# Side-chain preferences of a minibinder against a bacterial rhodanese domain

The binder covered a mostly helical face of a bacterial rhodanese domain-containing protein, along with a neighbouring loop near the start of the target chain. This surface combined exposed hydrophobic side chains with several charged ones.

Target sequence: MPYQINFNMSIECIDKDELLRRINEKSASDFVIVDTVAKYDGNKYKIKGAKTVPYPEVVDRRSELAEFDEIIIYCKHKDCIASKKAALGLKLLNIPNVKVYEGGIDEWTALNLPLENE

Starting minibinder, 65 residues: SAKNVENFAKAFERNLSQDRASLEKVIRESGYDKDPKLAEEILKAGEKNLEAVMQAIYKAKFGSQ

In silico complex, binder last:
């Protein structure tokens, strides 16, 4: 399915299976997973390999993210807007290849997928 | 200008609300309140979705000739 092909400022999303594949097969891919919410929810876990960048800081810290070929941002759950706003902010500032994992930490933990401690 | 775009991106991500009042606040914090035509375009776009808001700013900043 094409992702928001009608707009320049489209949010590109990936699902849990696409994210899991990247985590399990890191051979050639240079990517970063951005956890925007671990600081706020008392959550001691993040998705395996994720870099913690609280949602108010993503645009300010974009230089830490721009060095990766692919940036995948997530927040708490599919109704949480933080990851989408961060992704759009990065795209507005011409940071390429920014994607959102919509299911967030809630979906990931509910499915017992790979986590690590903060 | 380029500073307004950056300030908008920062304020936008920091404000998790989706109502008109929150978008008006983001417009003020970015400096776009000083361009009433663009401010109204941003507010109208906000009635649709987040992508439309960013498309309006992108078009105004980068779509001008």
């Amino acid at each position: 399915m094409p992702y928001q092909i009608n707009f320049n400022m489209s949010i590109e999303c990936i699902d849990k299976d696409e994210l899991l594949r990247r985590i399990n097969e890191k051979s050639a891919s240079d990517f970063v997973i951005v956890d925007t919410v671990a600081k706020y929810d008392g959550n001691k876990y993040k998705i395996k390999g994720a870099k913690t960048v609280p949602y108010p800081e993503v645009v300010d810290r974009r230089s830490e993210l721009a060095e990766f070929d692919e940036i995948i941002i997530y927040c708490k759950h599919k109704d949480c807007i933080a990851s989408k706003k961060a992704a759009l902010g990065l795209k507005l500032l011409n940071i390429p290849n920014v994607k959102v994992y919509e299911g967030g930490i809630d979906e990931w933990t509910a499915l017992n997928l790979p986590l690590e401690n903060e | 200008s380029a500073k307004n775009v950056e300030n908008f991106a920062k304020a936008f991500e920091r404000n998790l609300s989706q109502d008109r009042a929150s978008l008006e606040k983001v417009i003020r914090e970015s400096g776009y309140d000083k361009d009433p035509k663009l401010a109204e375009e941003i507010l109208k776009a906000g009635e649709k979705n987040l992508e439309a808001v960013m498309q309006a700013i992108y078009k105004a900043k980068f779509g001008s000739q």

Binder helix 1 and the loop after it lay across the target's helical stretches Y55 to R62 and I81 to L93. Binder helix 4 shared the second stretch and reached the target loop around M9. All structures and binding outcomes here came from computation, and none was measured. Each variant was compared with the working design, meaning the best one up to that point.

## 1. F12E

In binder helix 1, F12 rested against target K85 and L88. Changing it to glutamate made the modelled interaction far weaker, and no reliable pose emerged. The likely cause was the loss of a large nonpolar surface, which suited both the leucine and the hydrocarbon stem of the lysine.

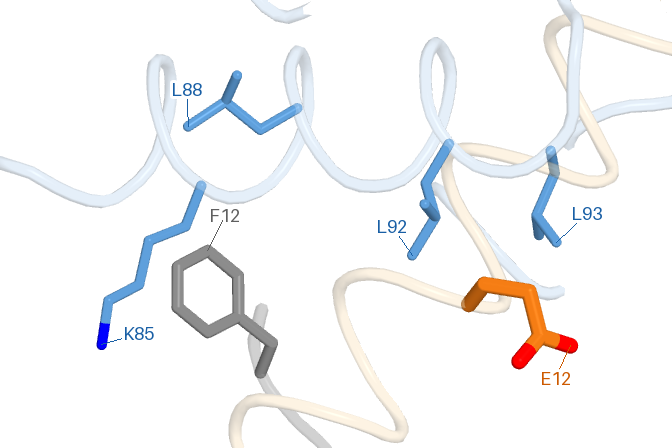
F12E is overlaid on the earlier pose, with the old side chain gray, the new one orange and target K85, L88, L92 and L93 blue. Only one of the repeated predictions is pictured each time, with dashes for its possible hydrogen bonds; the description keeps to bonds found in a majority of the models.

## 2. E51K

This edit reversed the charge of binder E51, a helix 4 residue touching target M9, S10 and I11. Predicted affinity fell sharply, and the binder could not be placed with confidence. E51 had formed no salt bridge with the target, so its contacts did not readily explain so large a loss.

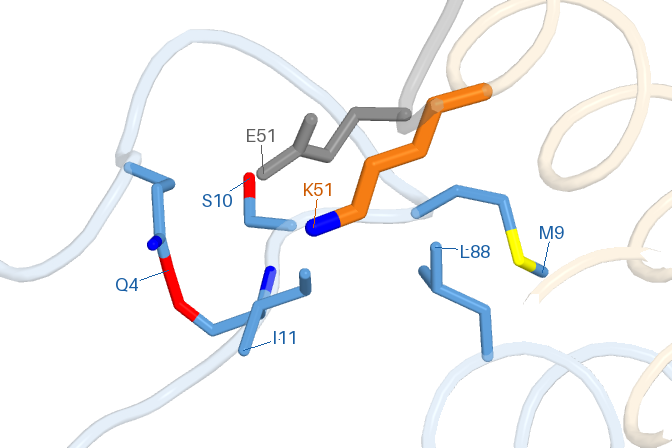
E51K is laid onto the earlier pose beside target Q4, M9, S10, I11 and L88.

## 3. E6Q

Binder E6, in helix 1, formed a salt bridge with target R62. The glutamine variant underperformed badly in silico and had no dependable pose. Because glutamine is nearly the same size as glutamate, the missing negative charge was the probable cause.

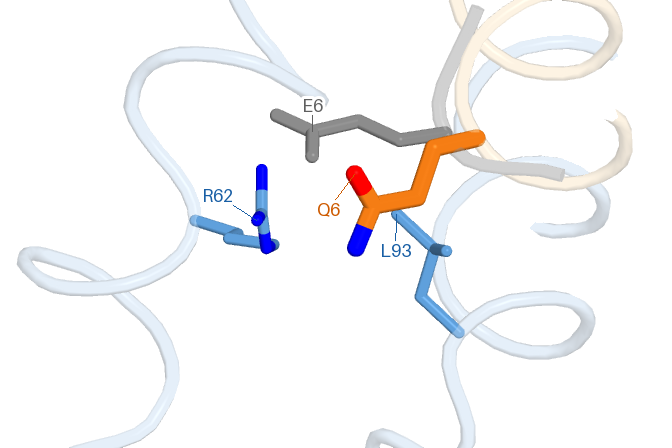
E6Q is shown with target R62 and L93.

## 4. E13V

Binder E13, further along helix 1, touched target P56, V58, V59 and K85 and hydrogen-bonded to the backbone of V58 and V59. With valine there, predicted affinity rose, and E13V entered the working design.

V13 sat against target V59 and A86, while binder F12 gained a backbone hydrogen bond to target K85. A compact hydrophobic residue probably suited this spot better than a carboxylate, whose hydrogen bonds may not have repaid the cost of shedding water.

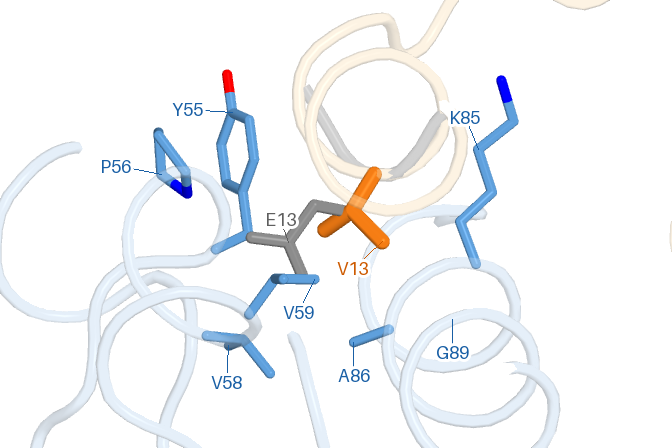
E13V is shown among target Y55, P56, V58, V59, K85, A86 and G89.

## 5. S17K

The binder's loop residue S17 hydrogen-bonded to target K85 through its backbone. Lysine left the modelled interaction about as strong as before and was not kept. K17 made the same bond, as a backbone contact allows, although binder F12 lost its own bond to K85.

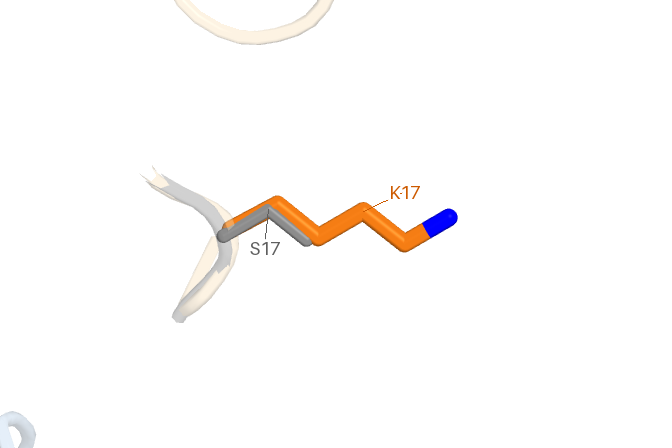
S17K is shown with no target residue close enough to draw.

## 6. F8M

Binder F8, in helix 1, only grazed target L92. The methionine variant was expected to be a weaker binder, so phenylalanine stayed. M8 made the same marginal contact, leaving the loss unexplained at the interface. The ring may have helped support the binder's own fold.

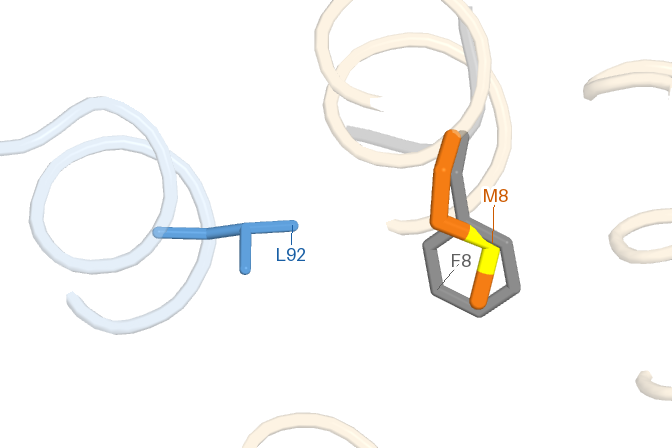
F8M is shown beside target L92.

## 7. F12K

Binder F12, still against target K85 and L88 and now also bonded to K85 through its backbone, was changed to lysine. Predicted affinity fell steeply, and no trustworthy pose was found. With both charges poorly tolerated here, the position seemed to need hydrophobic bulk.

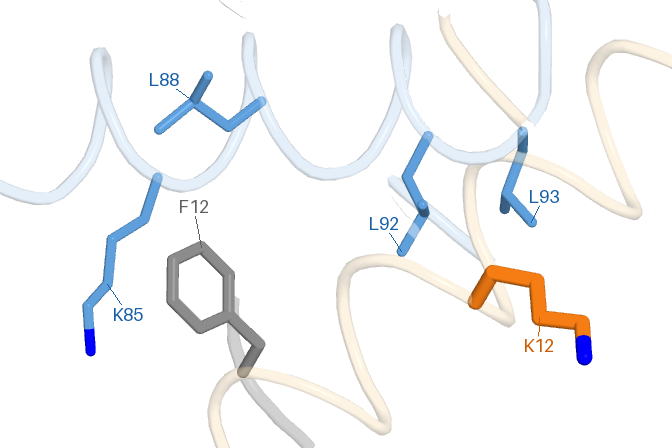
F12K is overlaid on the earlier pose with target K85, L88, L92 and L93.

## 8. Y58F

In helix 4, binder Y58 contacted target F7, M9 and L92 and hydrogen-bonded to N94. Removing its hydroxyl made little difference in silico, and tyrosine was retained. F58 kept the contacts with F7 and M9 but lost those with L92 and N94, suggesting that the ring mattered more than the hydrogen bond.

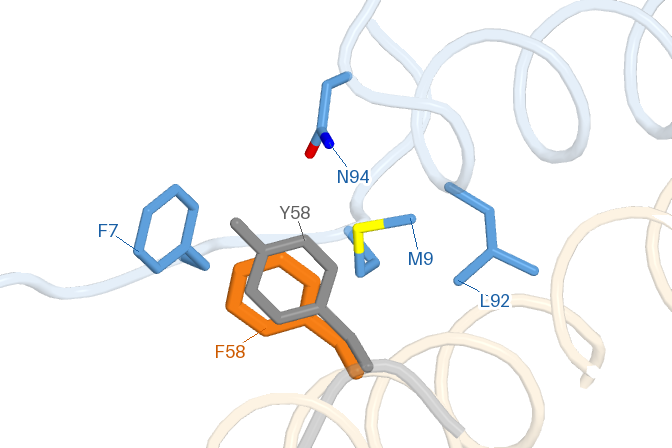
Y58F is shown with target F7, M9, L92 and N94.

## 9. E51L

Leucine replaced binder E51 where it lay along target M9, S10 and I11. The modelled interaction got weaker, and the edit was dropped. L51 reached M9 and S10 but no longer I11. Taken with E51K, this suggested a preference for glutamate's shape or charge, with a neutral replacement costing less than a positive one.

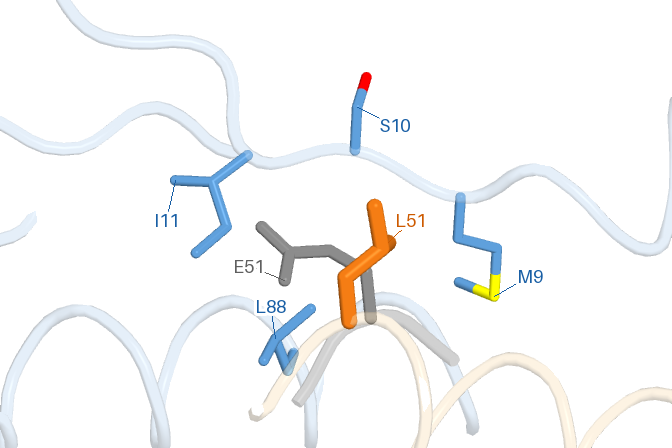
E51L is shown near target M9, S10, I11 and L88.

## 10. K10R

Binder K10, in helix 1, touched target V59 and formed a salt bridge with D60. The arginine variant outperformed the working design in silico, so K10R was carried forward alongside E13V.

R10 kept both contacts and also packed against D60, though it came close to the like charge of target R62. Elsewhere, binder Q55 gained a hydrogen bond to the backbone of target F7. The broad guanidinium group may have engaged the aspartate more fully than lysine's amine could.

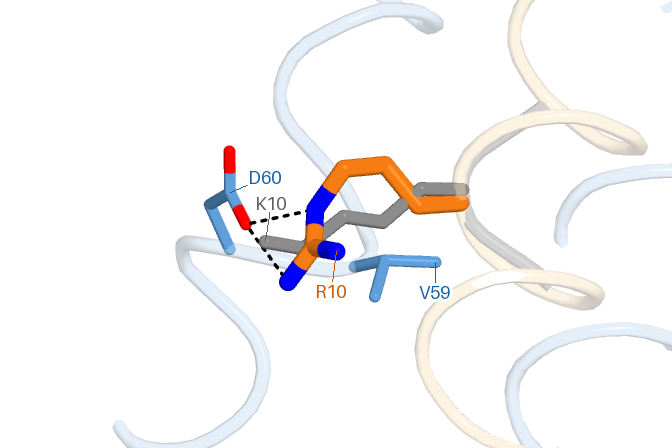
K10R is shown with target V59 and D60.

## 11. K59Y

Binder K59, in helix 4, had no consistent contact with the target. Predicted affinity held about level with tyrosine, and the edit was not adopted. Y59 reached target N6, but this peripheral contact apparently added little.

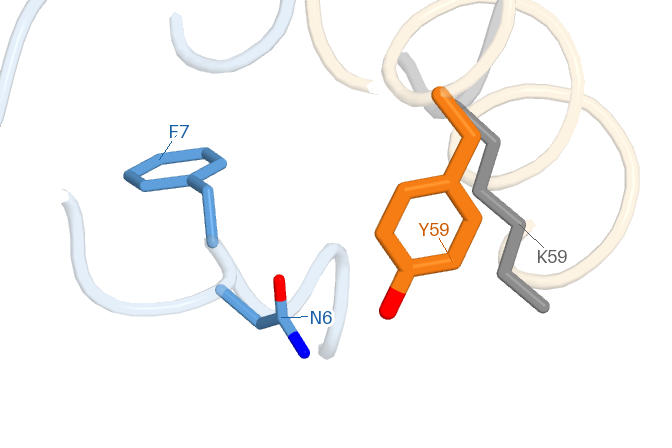
K59Y is shown beside target N6 and F7.

## 12. A9Y

In helix 1, binder A9 sat against target G89 and L93. The tyrosine variant was expected to be a much weaker binder, and its placement was uncertain. Glycine lets a neighbouring helix approach closely, so there was probably room for a methyl group but not for an aromatic ring.

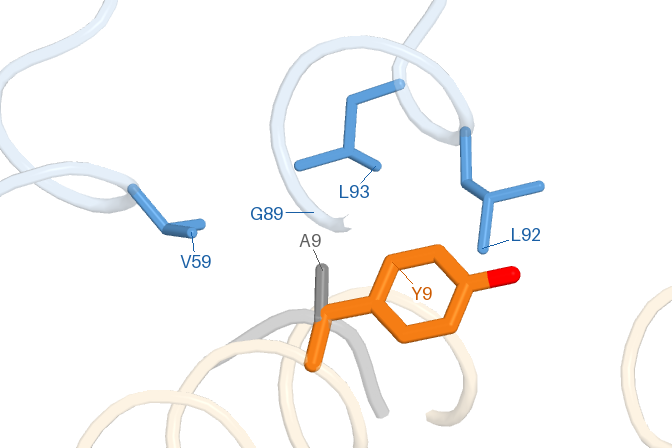
A9Y is shown with target V59, G89, L92 and L93.

## 13. E6D

Binder E6 lay against target R62 in a salt bridge, with the like-charged target D60 nearby. Shortening it to aspartate left predicted affinity essentially unchanged, and glutamate stayed. D6 preserved the salt bridge, and binder Y58 regained a hydrogen bond to target N94. Set beside E6Q, this pointed to charge being more important than length.

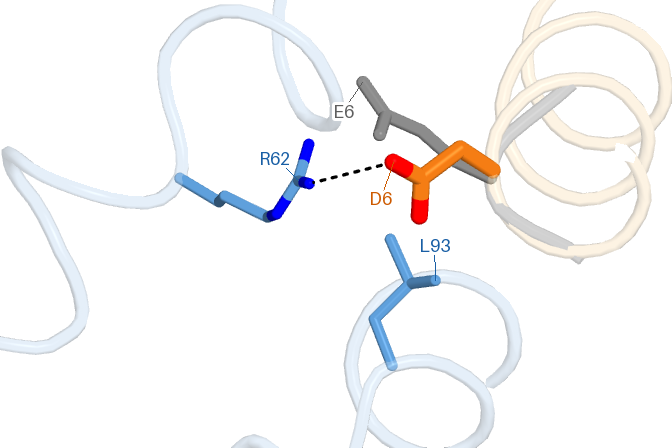
E6D is shown near target R62 and L93.

## 14. Y58R

Arginine replaced binder Y58, whose ring at this stage rested on target F7 and M9. The variant underperformed in silico and was set aside.

R58 hydrogen-bonded to the backbone of target K91, and the binder shifted. Binder F8 moved onto target L92, but binder L50 lost target I81 and K85, and binder E51 lost target I11. An aromatic ring, whether tyrosine or phenylalanine, probably helped seat helix 4 against the target loop.

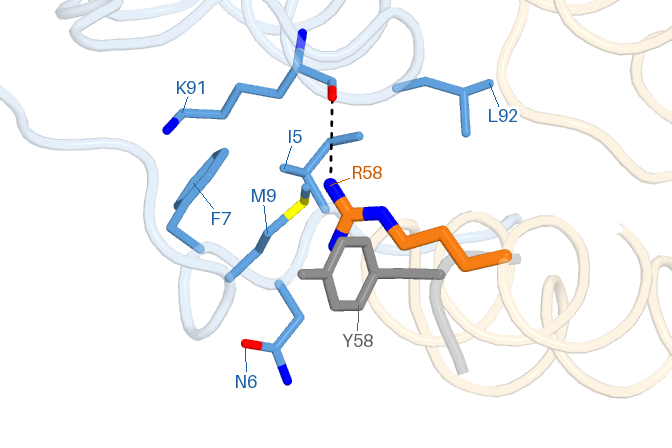
Y58R is shown among target I5, N6, F7, M9, K91 and L92.

## 15. L16W

The binder's loop residue L16 nestled against target Y55, I81 and A82. With tryptophan, the modelled interaction was about equally strong, and leucine was kept.

W16 exchanged that packing for a backbone hydrogen bond to target K85. Binder V13 also gained a backbone bond to K85 and moved from target V59 to Y55, while binder N15 and S17 lost their bonds to K85. The gains and losses apparently cancelled.

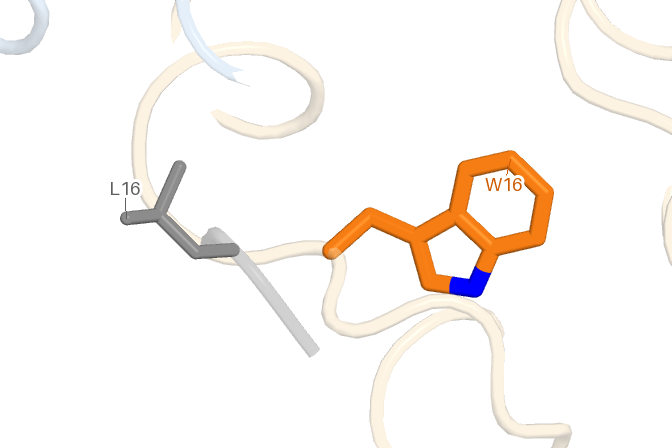
L16W is shown with the old binder laid onto the new pose and no target residue near enough to draw.

## 16. L50D

Binder L50, in helix 4, contacted target I81, K85 and L88. The modelled interaction got stronger with aspartate, and L50D joined K10R/E13V in the working design.

D50 only brushed K85 and L88, while binder E51 gained contact with L88. The contacts did not clearly account for the gain. A smaller, polar side chain may have let this part of the helix settle more comfortably.

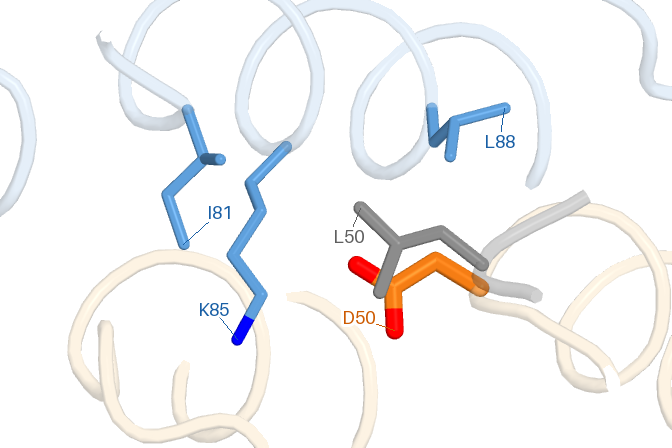
L50D is shown with target I81, K85 and L88.

## 17. A56V

Binder A56, also in helix 4, made no lasting contact with the target. The valine variant performed much like the working design in silico and was not retained. V56 likewise stayed off the interface, a likely reason for the tolerance, although binder E51 lost contact with target I11.

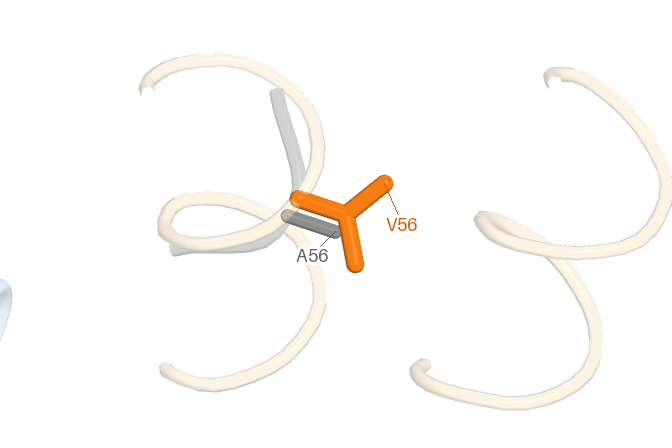
A56V is shown with no target residue within drawing range.

## 18. L16M

Methionine took the place of binder L16 against target Y55, I81 and A82. Predicted affinity barely moved, so leucine remained.

M16 kept all three contacts and added target K85. Binder D50 gained a salt bridge with K85, and binder E51 gained contact with target S10 and a hydrogen bond to the backbone of I11, while binder V13 lost target V59. As with tryptophan, the interface seemed able to accommodate another hydrophobic residue without net benefit.

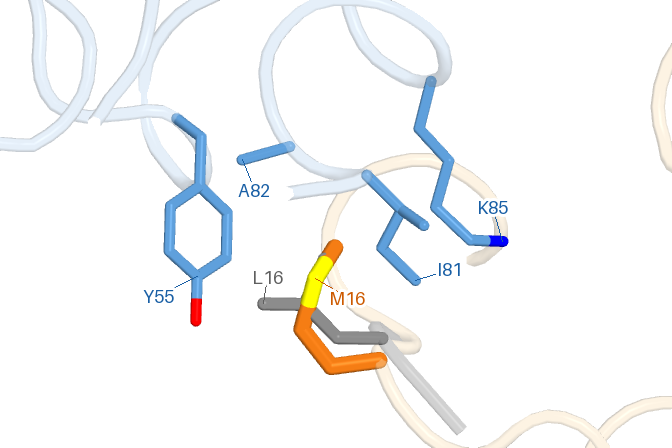
L16M is shown with target Y55, I81, A82 and K85.

## 19. D50N

Binder D50, in glancing contact with target K85 and L88, was changed to its neutral counterpart. The variant was expected to bind about equally well, and aspartate stayed. N50 touched the same residues just as lightly. The advantage over leucine therefore probably came from size or polarity, with little owed to negative charge.

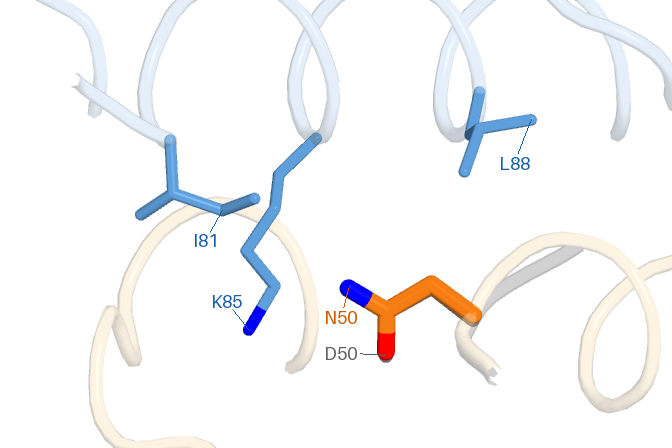
D50N is shown near target I81, K85 and L88.

## The best design and what the predictions favored

The best design carried K10R/E13V/L50D. It had a confidently modelled interface and was expected to be a much stronger binder than the starting design.

Final sequence: SAKNVENFARAFVRNLSQDRASLEKVIRESGYDKDPKLAEEILKAGEKNDEAVMQAIYKAKFGSQ

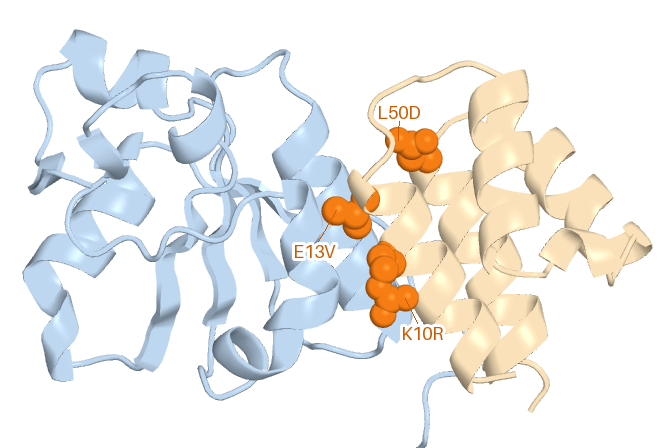
The final complex is shown with the target pale blue, the binder pale orange and the side chains changed by K10R/E13V/L50D as orange spheres.

On binder helix 1, the predictions favored hydrophobic side chains sized to their sites: alanine at 9 against target G89 and L93, phenylalanine at 12 across K85 and L88, and valine at 13 against V59 and A86. Beside these, they favored complementary charges, with either acid at binder position 6 for target R62 and arginine at 10 for target D60. Phenylalanine was preferred to methionine at binder position 8, while loop position 16 accepted leucine, methionine or tryptophan.

On binder helix 4, the predictions favored a small polar residue at 50, glutamate at 51 and an aromatic ring at 58 against target F7 and M9. Binder M54, Q55 and I57 also lined the interface, as did V5 and R14 in helix 1, but none was varied. The changes to avoid, by predicted affinity, were above all a charge at binder position 12, a bulky ring at 9, loss of the acid at 6 and lysine at 51, followed by leucine at 51, arginine at 58 and methionine at 8.